A surface that mixes exposed hydrophobic side chains with amides and carboxylates poses a chemical problem: a binder must cover the greasy patches without stranding polar groups away from water or a partner. The target here, a DNA mimic protein DMP19 C-terminal domain-containing protein from Mesorhizobium, offered such a surface.

Target sequence: MEEWEIDVPDFVPPATMKLMQRWGGDRFLNACNAPNEFHSILQELPADVVDVLCADLLFGDVLNGSFHQYFHNSFGITVERAISAMQTLGLPDHAEAARSALLVFGADFPQDRLARMDKMDELPETAFDEATDRFYAAEDSHPVGMHEVLQRQANQLLSKAH

The starting minibinder, of 64 residues: MEEYKFYFRRYLSILKGPEYDEEKLTPKHKKRSEKFQKEAYEYLVILYKILKKHGELTEELINV

Modelled complex:
């Protein structure tokens, strides 16, 4: 028996990570840089799966580096779907925080990442700080938190036949 | 093993993050980021060991 085999803990991926791997993997992630492909893949996948994937990408980027990071990254294209998903999943305060971040762009949200980055260069460095604080407050006040809500929904979707 | 490679790439991407100026994060935002990244690092280490054990740890995968 090799020594590292004894010391390697079992890996259990988060359910959202399993769901993403199963329902698109790299294709879904890469599509976030290509607006036409992104809108196409959203039509190909089950709507309830897309809801969880979009919300999860928002959650991860906002926790890792605020809404500024989220919108600076390709995953920012998911914002409108993620807001809708958070409403459906019982996360209305998270959704309102994300909506306040989206409104920083005004009426026309740039789907193209380069156009979005150009728009962000015109904004104050602190433009997304208030929305980020609001999102963190929503997470802190939620009974179980957005991470747990998404894991529960991902587990249900993974257990469905098909 | 392909699913573990996908998880590995995801956690590696999380830890690399966008290369933005960390001094622009408020102290509260930085604390959240550090906790999130610590959890991602723990998973990445486990995935590294699994991929190495099975001979699936390629140069392309490490340098993503």
């Amino acid at each position: 028996m090799e020594e590292w085999e004894i010391d390697v803990p079992d890996f259990v991926p988060p359910a959202t990570m399993k769901l993403m791997q199963r329902w698109g993997g790299d294709r879904f992630l890469n599509a976030c840089n290509a607006p036409n492909e992104f809108h196409s893949i959203l039509q190909e996948l089950p709507a309830d799966v897309v809801d969880v994937l979009c919300a999860d990408l928002l959650f991860g980027d906002v926790l890792n580096g605020s809404f500024h990071q989220y919108f600076h990254n390709s995953f920012g294209i998911t914002v409108e779907r993620a807001i809708s998903a958070m409403q459906t999943l019982g996360l209305p305060d998270h959704a309102e925080a994300a909506r306040s971040a989206l409104l920083v762009f005004g009426a026309d949200f740039p789907q193209d990442r380069l156009a979005r980055m150009d728009k962000m260069d015109e904004l104050p460095e602190t433009a997304f700080d208030e929305a980020t604080d609001r999102f963190y407050a929503a997470e802190d006040s939620h009974p179980v938190g957005m991470h747990e809500v998404l894991q529960r929904q991902a587990n249900q979707l993974l257990s469905k036949a098909h | 093993m392909e699913e573990y490679k996908f998880y590995f790439r995801r956690y590696l991407s999380i830890l690399k993050g966008p290369e933005y100026d960390e001094e622009k994060l408020t102290p509260k935002h930085k604390k959240r980021s550090e906790k999130f990244q610590k959890e991602a690092y723990e998973y990445l280490v486990i995935l590294y060991k699994i991929l190495k054990k099975h001979g699936e740890l390629t140069e392309e995968l490490i340098n993503v």

All structures and binding effects described here were predicted by computation, not measured. Each candidate was made from, and compared with, the best design so far, called the baseline.

## F6M and R9K

In the binder's first helix, F6 lay against target M20, Q21, G25, D26 and L29, while R9 formed a salt bridge with that same aspartate. With F6M and R9K, predicted affinity fell. Both replacements kept their partners, but binder Y7 lost target K18 and Q21. A flexible methionine may have filled the site less well than a ring, although neither swap was tested alone.

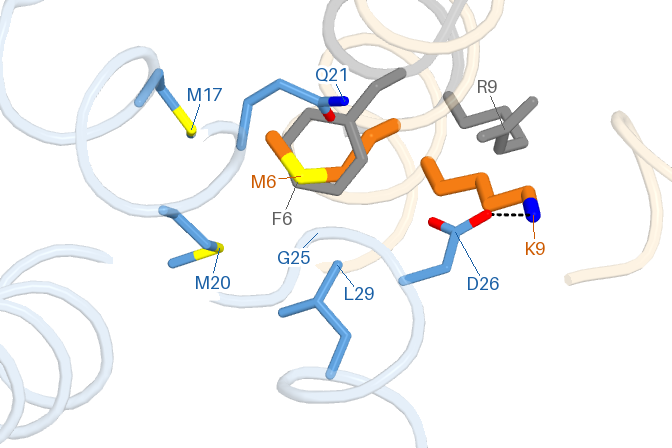
F6M and R9K are shown near target M20, Q21, D26 and L29, with old side chains gray, new ones orange and target residues blue. Throughout, dashed lines are the polar contacts of just the one model drawn; only those that persist from model to model count as bonds in the text.

## R10W and P18N

Binder R10 rested on target M17, L29 and F75, whereas P18 only grazed target Q69 and N73. When it came to R10W and P18N, modelled binding got worse. The tryptophan added target L57 and the asparagine made a backbone hydrogen bond with target Q69, but binder S33 lost a hydrogen bond to target N64. Local gains may have disturbed the fit elsewhere.

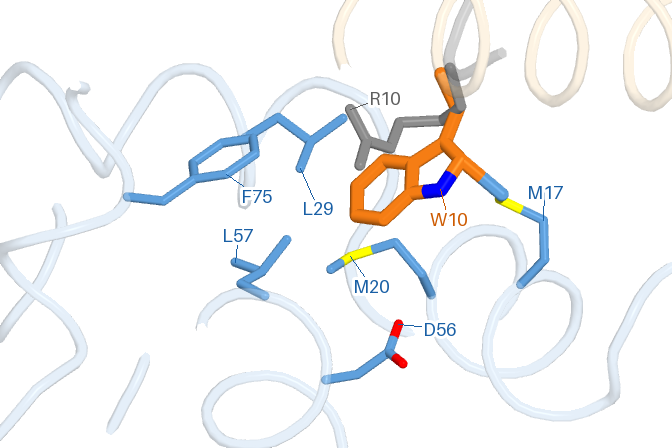
R10W is shown among target M17, L29, L57 and F75.

## L25M and F36D

Binder loop residue L25 touched target G65, and F36, in the second helix, covered target G60, L63 and N64. In the presence of L25M and F36D, predicted binding appeared diminished. Both new side chains made only glancing contact. Glycines leave backbone exposed for a ring to cover, a job that probably suited a short, charged aspartate poorly, though either swap could have contributed.

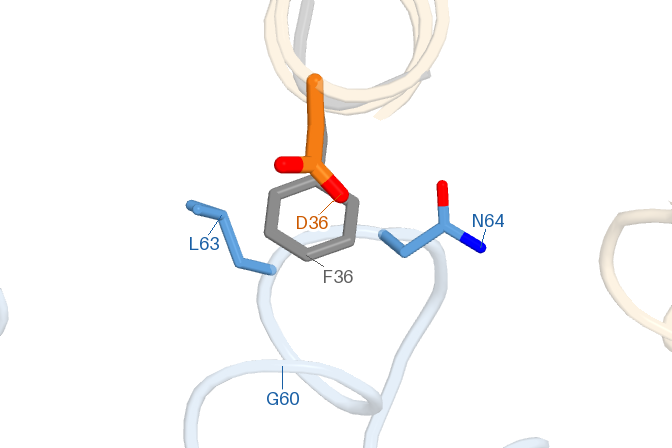
F36D is shown beside target G60, L63 and N64.

## Y11P and K24N

Binder Y11 met target M17, and loop residue K24 paired with the charge of target E125. Following Y11P and K24N, the candidate was predicted to bind far more weakly. No reliable bound arrangement emerged. Proline lacks the amide hydrogen that a helix needs and may have distorted the first helix, while asparagine could not supply a salt bridge.

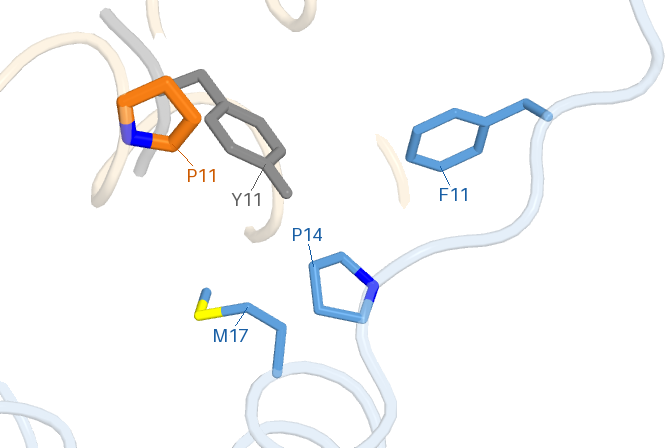
Y11P is shown with target F11, P14 and M17.

## Y7D

Binder Y7 nestled among target F11, P13, M17, K18 and Q21. When the binder carried Y7D, its computed affinity fell sharply, and it could not be placed on the target with confidence. This lone swap suggested that the largely hydrophobic site needed a broad ring and tolerated a small carboxylate badly.

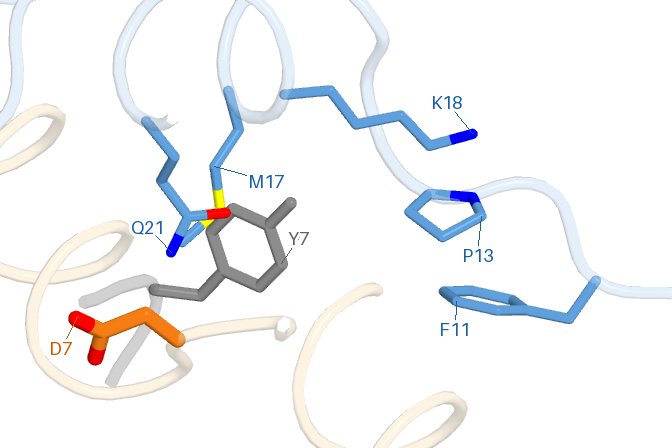
Y7D is shown amid target F11, P13, M17, K18 and Q21.

## Y43N

Y43, in the binder's second helix, leaned on target F11. With Y43N, predicted binding got better, and this candidate became the baseline. Asparagine still touched the phenylalanine and no contact was gained, so the contacts gave no clear explanation. Perhaps a smaller residue fitted more comfortably there.

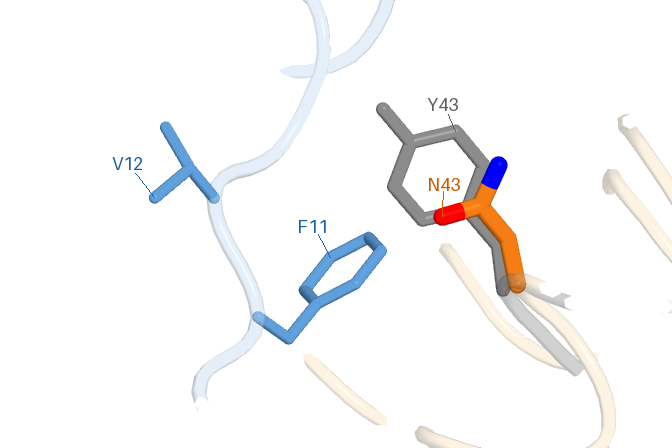
Y43N is shown next to target F11 and V12.

## L25F

Binder L25 sat against G65 in a target loop. In the presence of L25F, modelled binding appeared weaker. Phenylalanine reached the same glycine and nothing more, suggesting that its rigid bulk was harder to accommodate and brought no return.

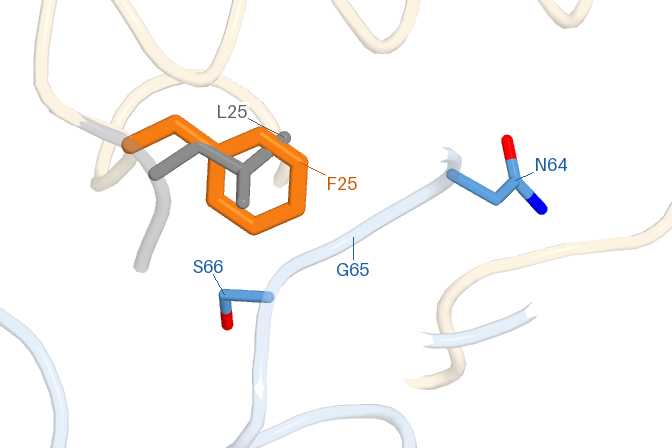
L25F is shown against target N64, G65 and S66.

## N43A and I46S

Binder N43 and I46 both contacted target F11. Following N43A and I46S, the candidate was expected to bind about as strongly as before, and the baseline stood. Both positions held their contact, and the serine hydrogen-bonded to the backbone of target P9 and F11. New packing against target W4 may have helped offset losses at binder Y4 and K49.

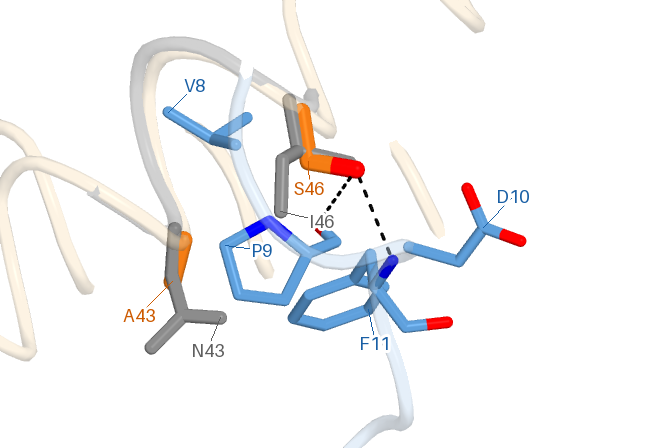
N43A and I46S are shown along target V8, P9, D10 and F11.

## D21L

Binder loop residue D21 only brushed target H68, Q69 and H72. When the binder carried D21L, predicted affinity held roughly steady, leaving the baseline unchanged. Leucine settled onto target Q69 and H72, and binder K28 gained a salt bridge to target D133. Closer contact evidently did not guarantee a net benefit.

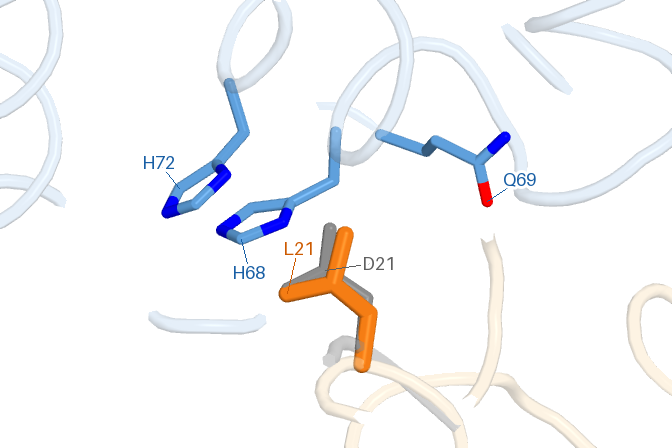
D21L is shown facing target H68, Q69 and H72.

## I14K and K49R

Binder I14 made a backbone hydrogen bond to target N64, and K49 lay on target V8. With I14K and K49R, computed binding stayed about where it was, and neither swap was kept. The hydrogen bond survived, as backbone bonds often do. The new lysine reached target M17 while the arginine left target V8, changes that may have cancelled.

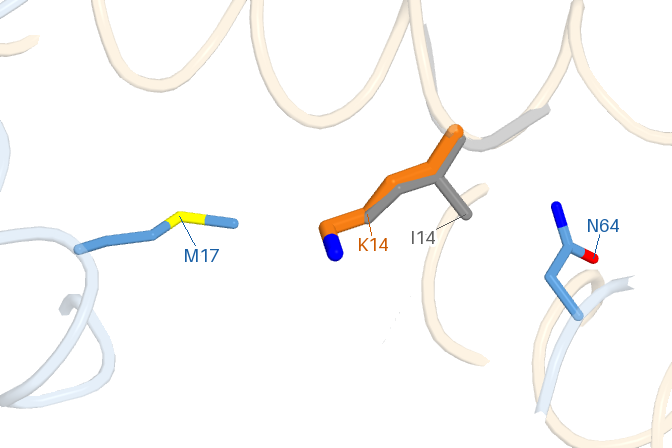
I14K is shown with target M17 and N64.

## P18L and I50L

In the baseline, binder P18 skimmed target N64 and Q69, and I50 skimmed target V8, P9 and F11. In the presence of P18L and I50L, predicted binding appeared diminished. Both leucines remained peripheral, and binder K49 lost target V8. A looser hold on that target loop was one possible cause, but these faint contacts explained little.

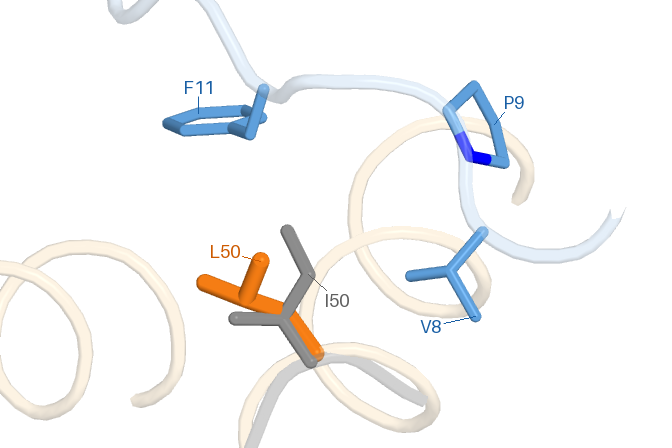
I50L is shown near target V8, P9 and F11.

## E3L and P18V

At opposite ends of the binder's first helix, E3 touched target Q21 and P18 lightly met target N64 and Q69. Following E3L and P18V, the candidate was predicted to bind much more weakly. It had no dependable bound structure to inspect. Glutamate often stabilizes the start of a helix and proline can shape its exit, so either swap might have altered the fold.

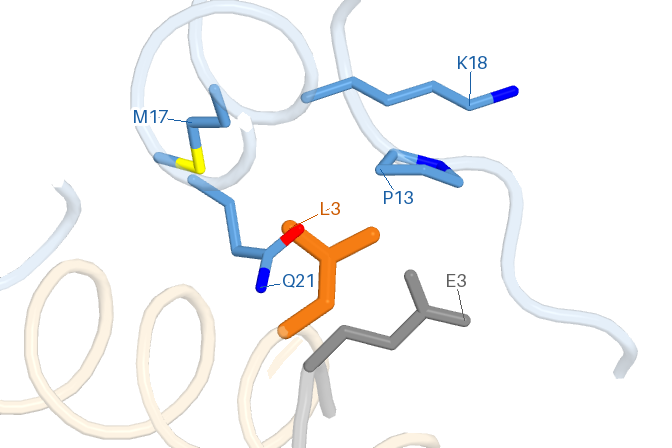
E3L is shown near target M17, K18 and Q21, with the variant laid onto the baseline's pose.

## R10V and Y11H

Binder R10 and Y11 both pressed on target M17, and the tyrosine also met target F11. When the binder carried R10V and Y11H, modelled affinity dropped steeply. The new residues retained those partners, so the contacts did not account for the size of the loss. Smaller side chains may have covered the patch less fully, and valine is a poor helix former.

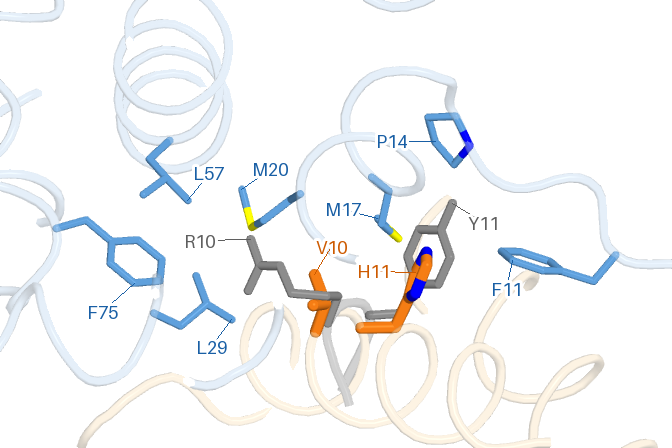
R10V and Y11H are shown around target F11, M17, L29 and F75.

## D21E

Binder D21 still hovered at the edge of target H68, Q69 and H72. When it came to D21E, predicted binding hardly moved, and the baseline was retained. Glutamate found no lasting partner, consistent with an acid that mostly faced solvent.

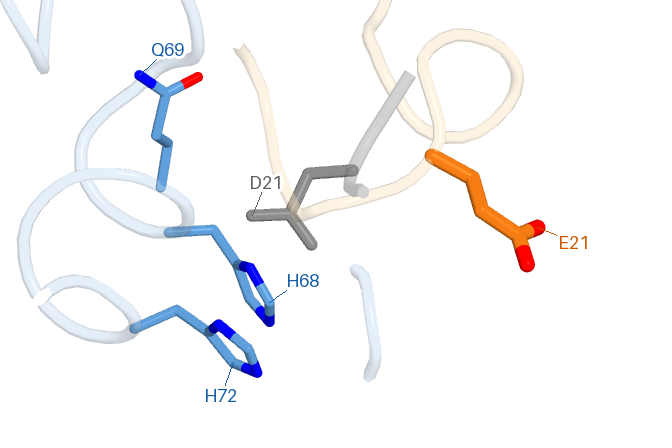
D21E is shown by target H68, Q69 and H72.

## Y7W and G17L

Binder Y7 spanned target F11, P13, M17, K18 and Q21, while G17 scarcely reached target N64 and Q69. In the presence of Y7W and G17L, computed binding appeared reduced. Leucine rested on target Q69, but tryptophan gave up target K18 and Q21. The larger ring may have fitted less well, although its effect could not be separated from the loss of glycine.

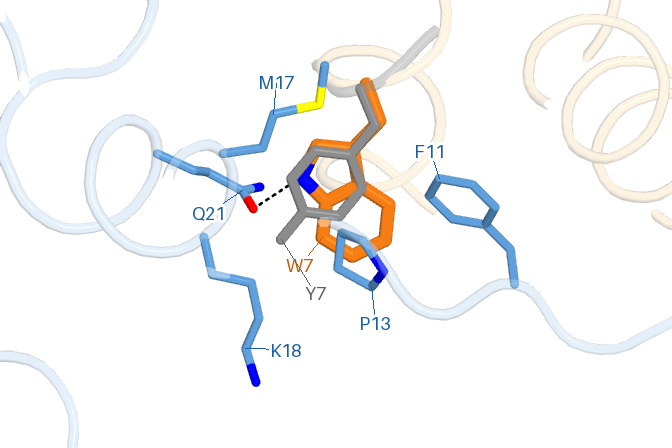
Y7W is shown among target F11, P13, M17, K18 and Q21.

## D21L and I62F

Binder D21 made marginal contact with target H68, Q69 and H72, and I62, near the binder's C terminus, had no persistent target partner. Following D21L and I62F, the candidate was predicted to bind more strongly and became the baseline. Leucine covered those same target residues, while binder Y20 gained target H72 and binder I50 gained target V8. The phenylalanine stayed off the interface. Since D21L alone had been neutral, I62F probably helped indirectly, by itself or together with the leucine.

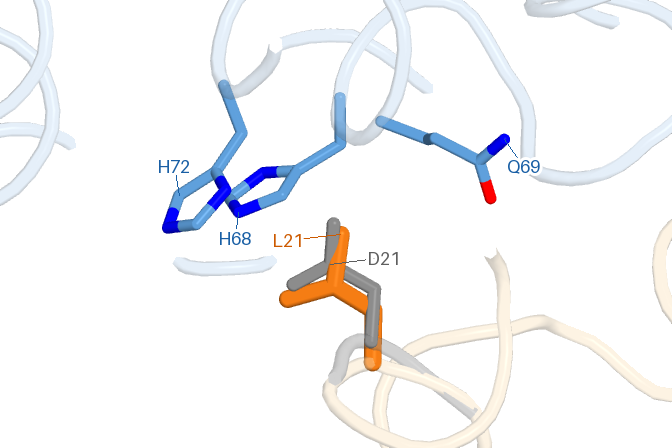
D21L is shown alongside target H68, Q69 and H72.

## R32Y

R32, in the binder's second helix, lay along target Y136 and formed a salt bridge with target D140. When the binder carried R32Y, expected affinity held about steady, and the swap was not kept. Tyrosine preserved the packing, added target L63 and hydrogen-bonded to the aspartate, plausibly compensating for the lost charge pair.

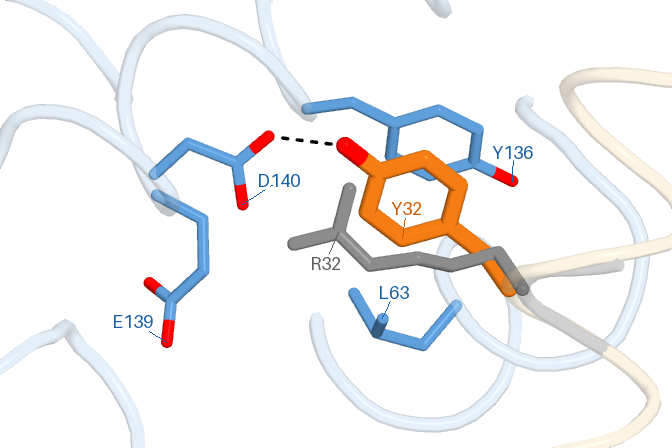
R32Y is shown with target L63, Y136 and D140.

## Y20G and L44Y

Binder loop residue Y20 touched target H72, whereas L44, in the second helix, had no regular contact with the target. With Y20G and L44Y, modelled binding got better, and both swaps were carried forward. Neither new residue engaged the target, and binder L21 lost target H68, so the contacts did not explain the gain. A change in loop geometry or internal packing was possible.

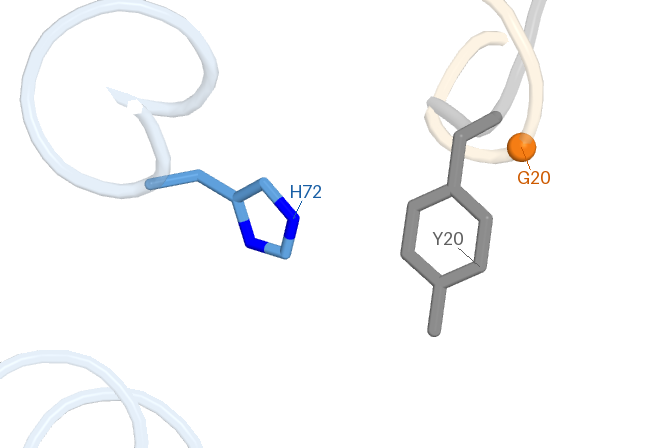
Y20G is shown near target H72.

## What the predictions favored

The best design combined Y20G, D21L, Y43N, L44Y and I62F. It was predicted to bind far better than the start, with a confidently modelled interface.

Final sequence: MEEYKFYFRRYLSILKGPEGLEEKLTPKHKKRSEKFQKEAYENYVILYKILKKHGELTEELFNV

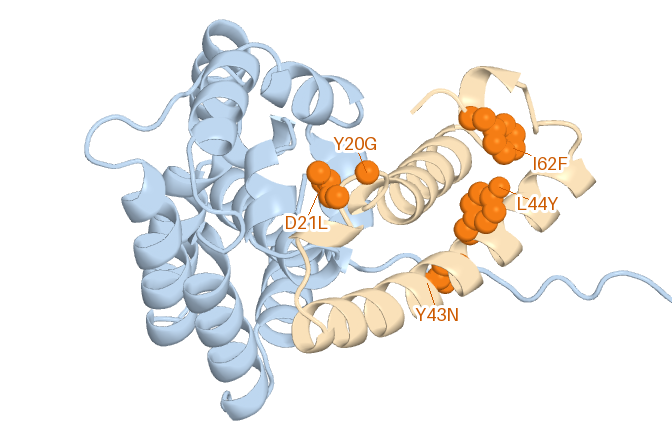
The whole final complex is shown with the target pale blue, the binder pale orange and side chains that differ from the start as orange spheres.

The predictions favored an intact first helix with large side chains: binder F6, Y7, R10 and Y11 together covered the patch around target F11, M17 and M20, while binder R9 paired with target D26. On the second helix, binder F36 covered target G60 and L63, and polar S33 and Q37 hydrogen-bonded to target N64. Binder H29 bonded to target D133, and either arginine or tyrosine at binder position 32 served target D140.

Around target V8, P9 and F11, the favored arrangement placed a compact residue at binder position 43 beside aliphatic I46, L47 and I50. The binder's loop was best served by leucine at 25, and accepted it at 21. The preferred residues at binder positions 20, 44 and 62 were supported only as parts of paired swaps.

The predictions argued most directly against aspartate at binder position 7 and phenylalanine at 25. Paired swaps also cautioned against proline within the first helix, smaller residues at 10 and 11, an acid at 36, and replacing binder E3, F6 or P18.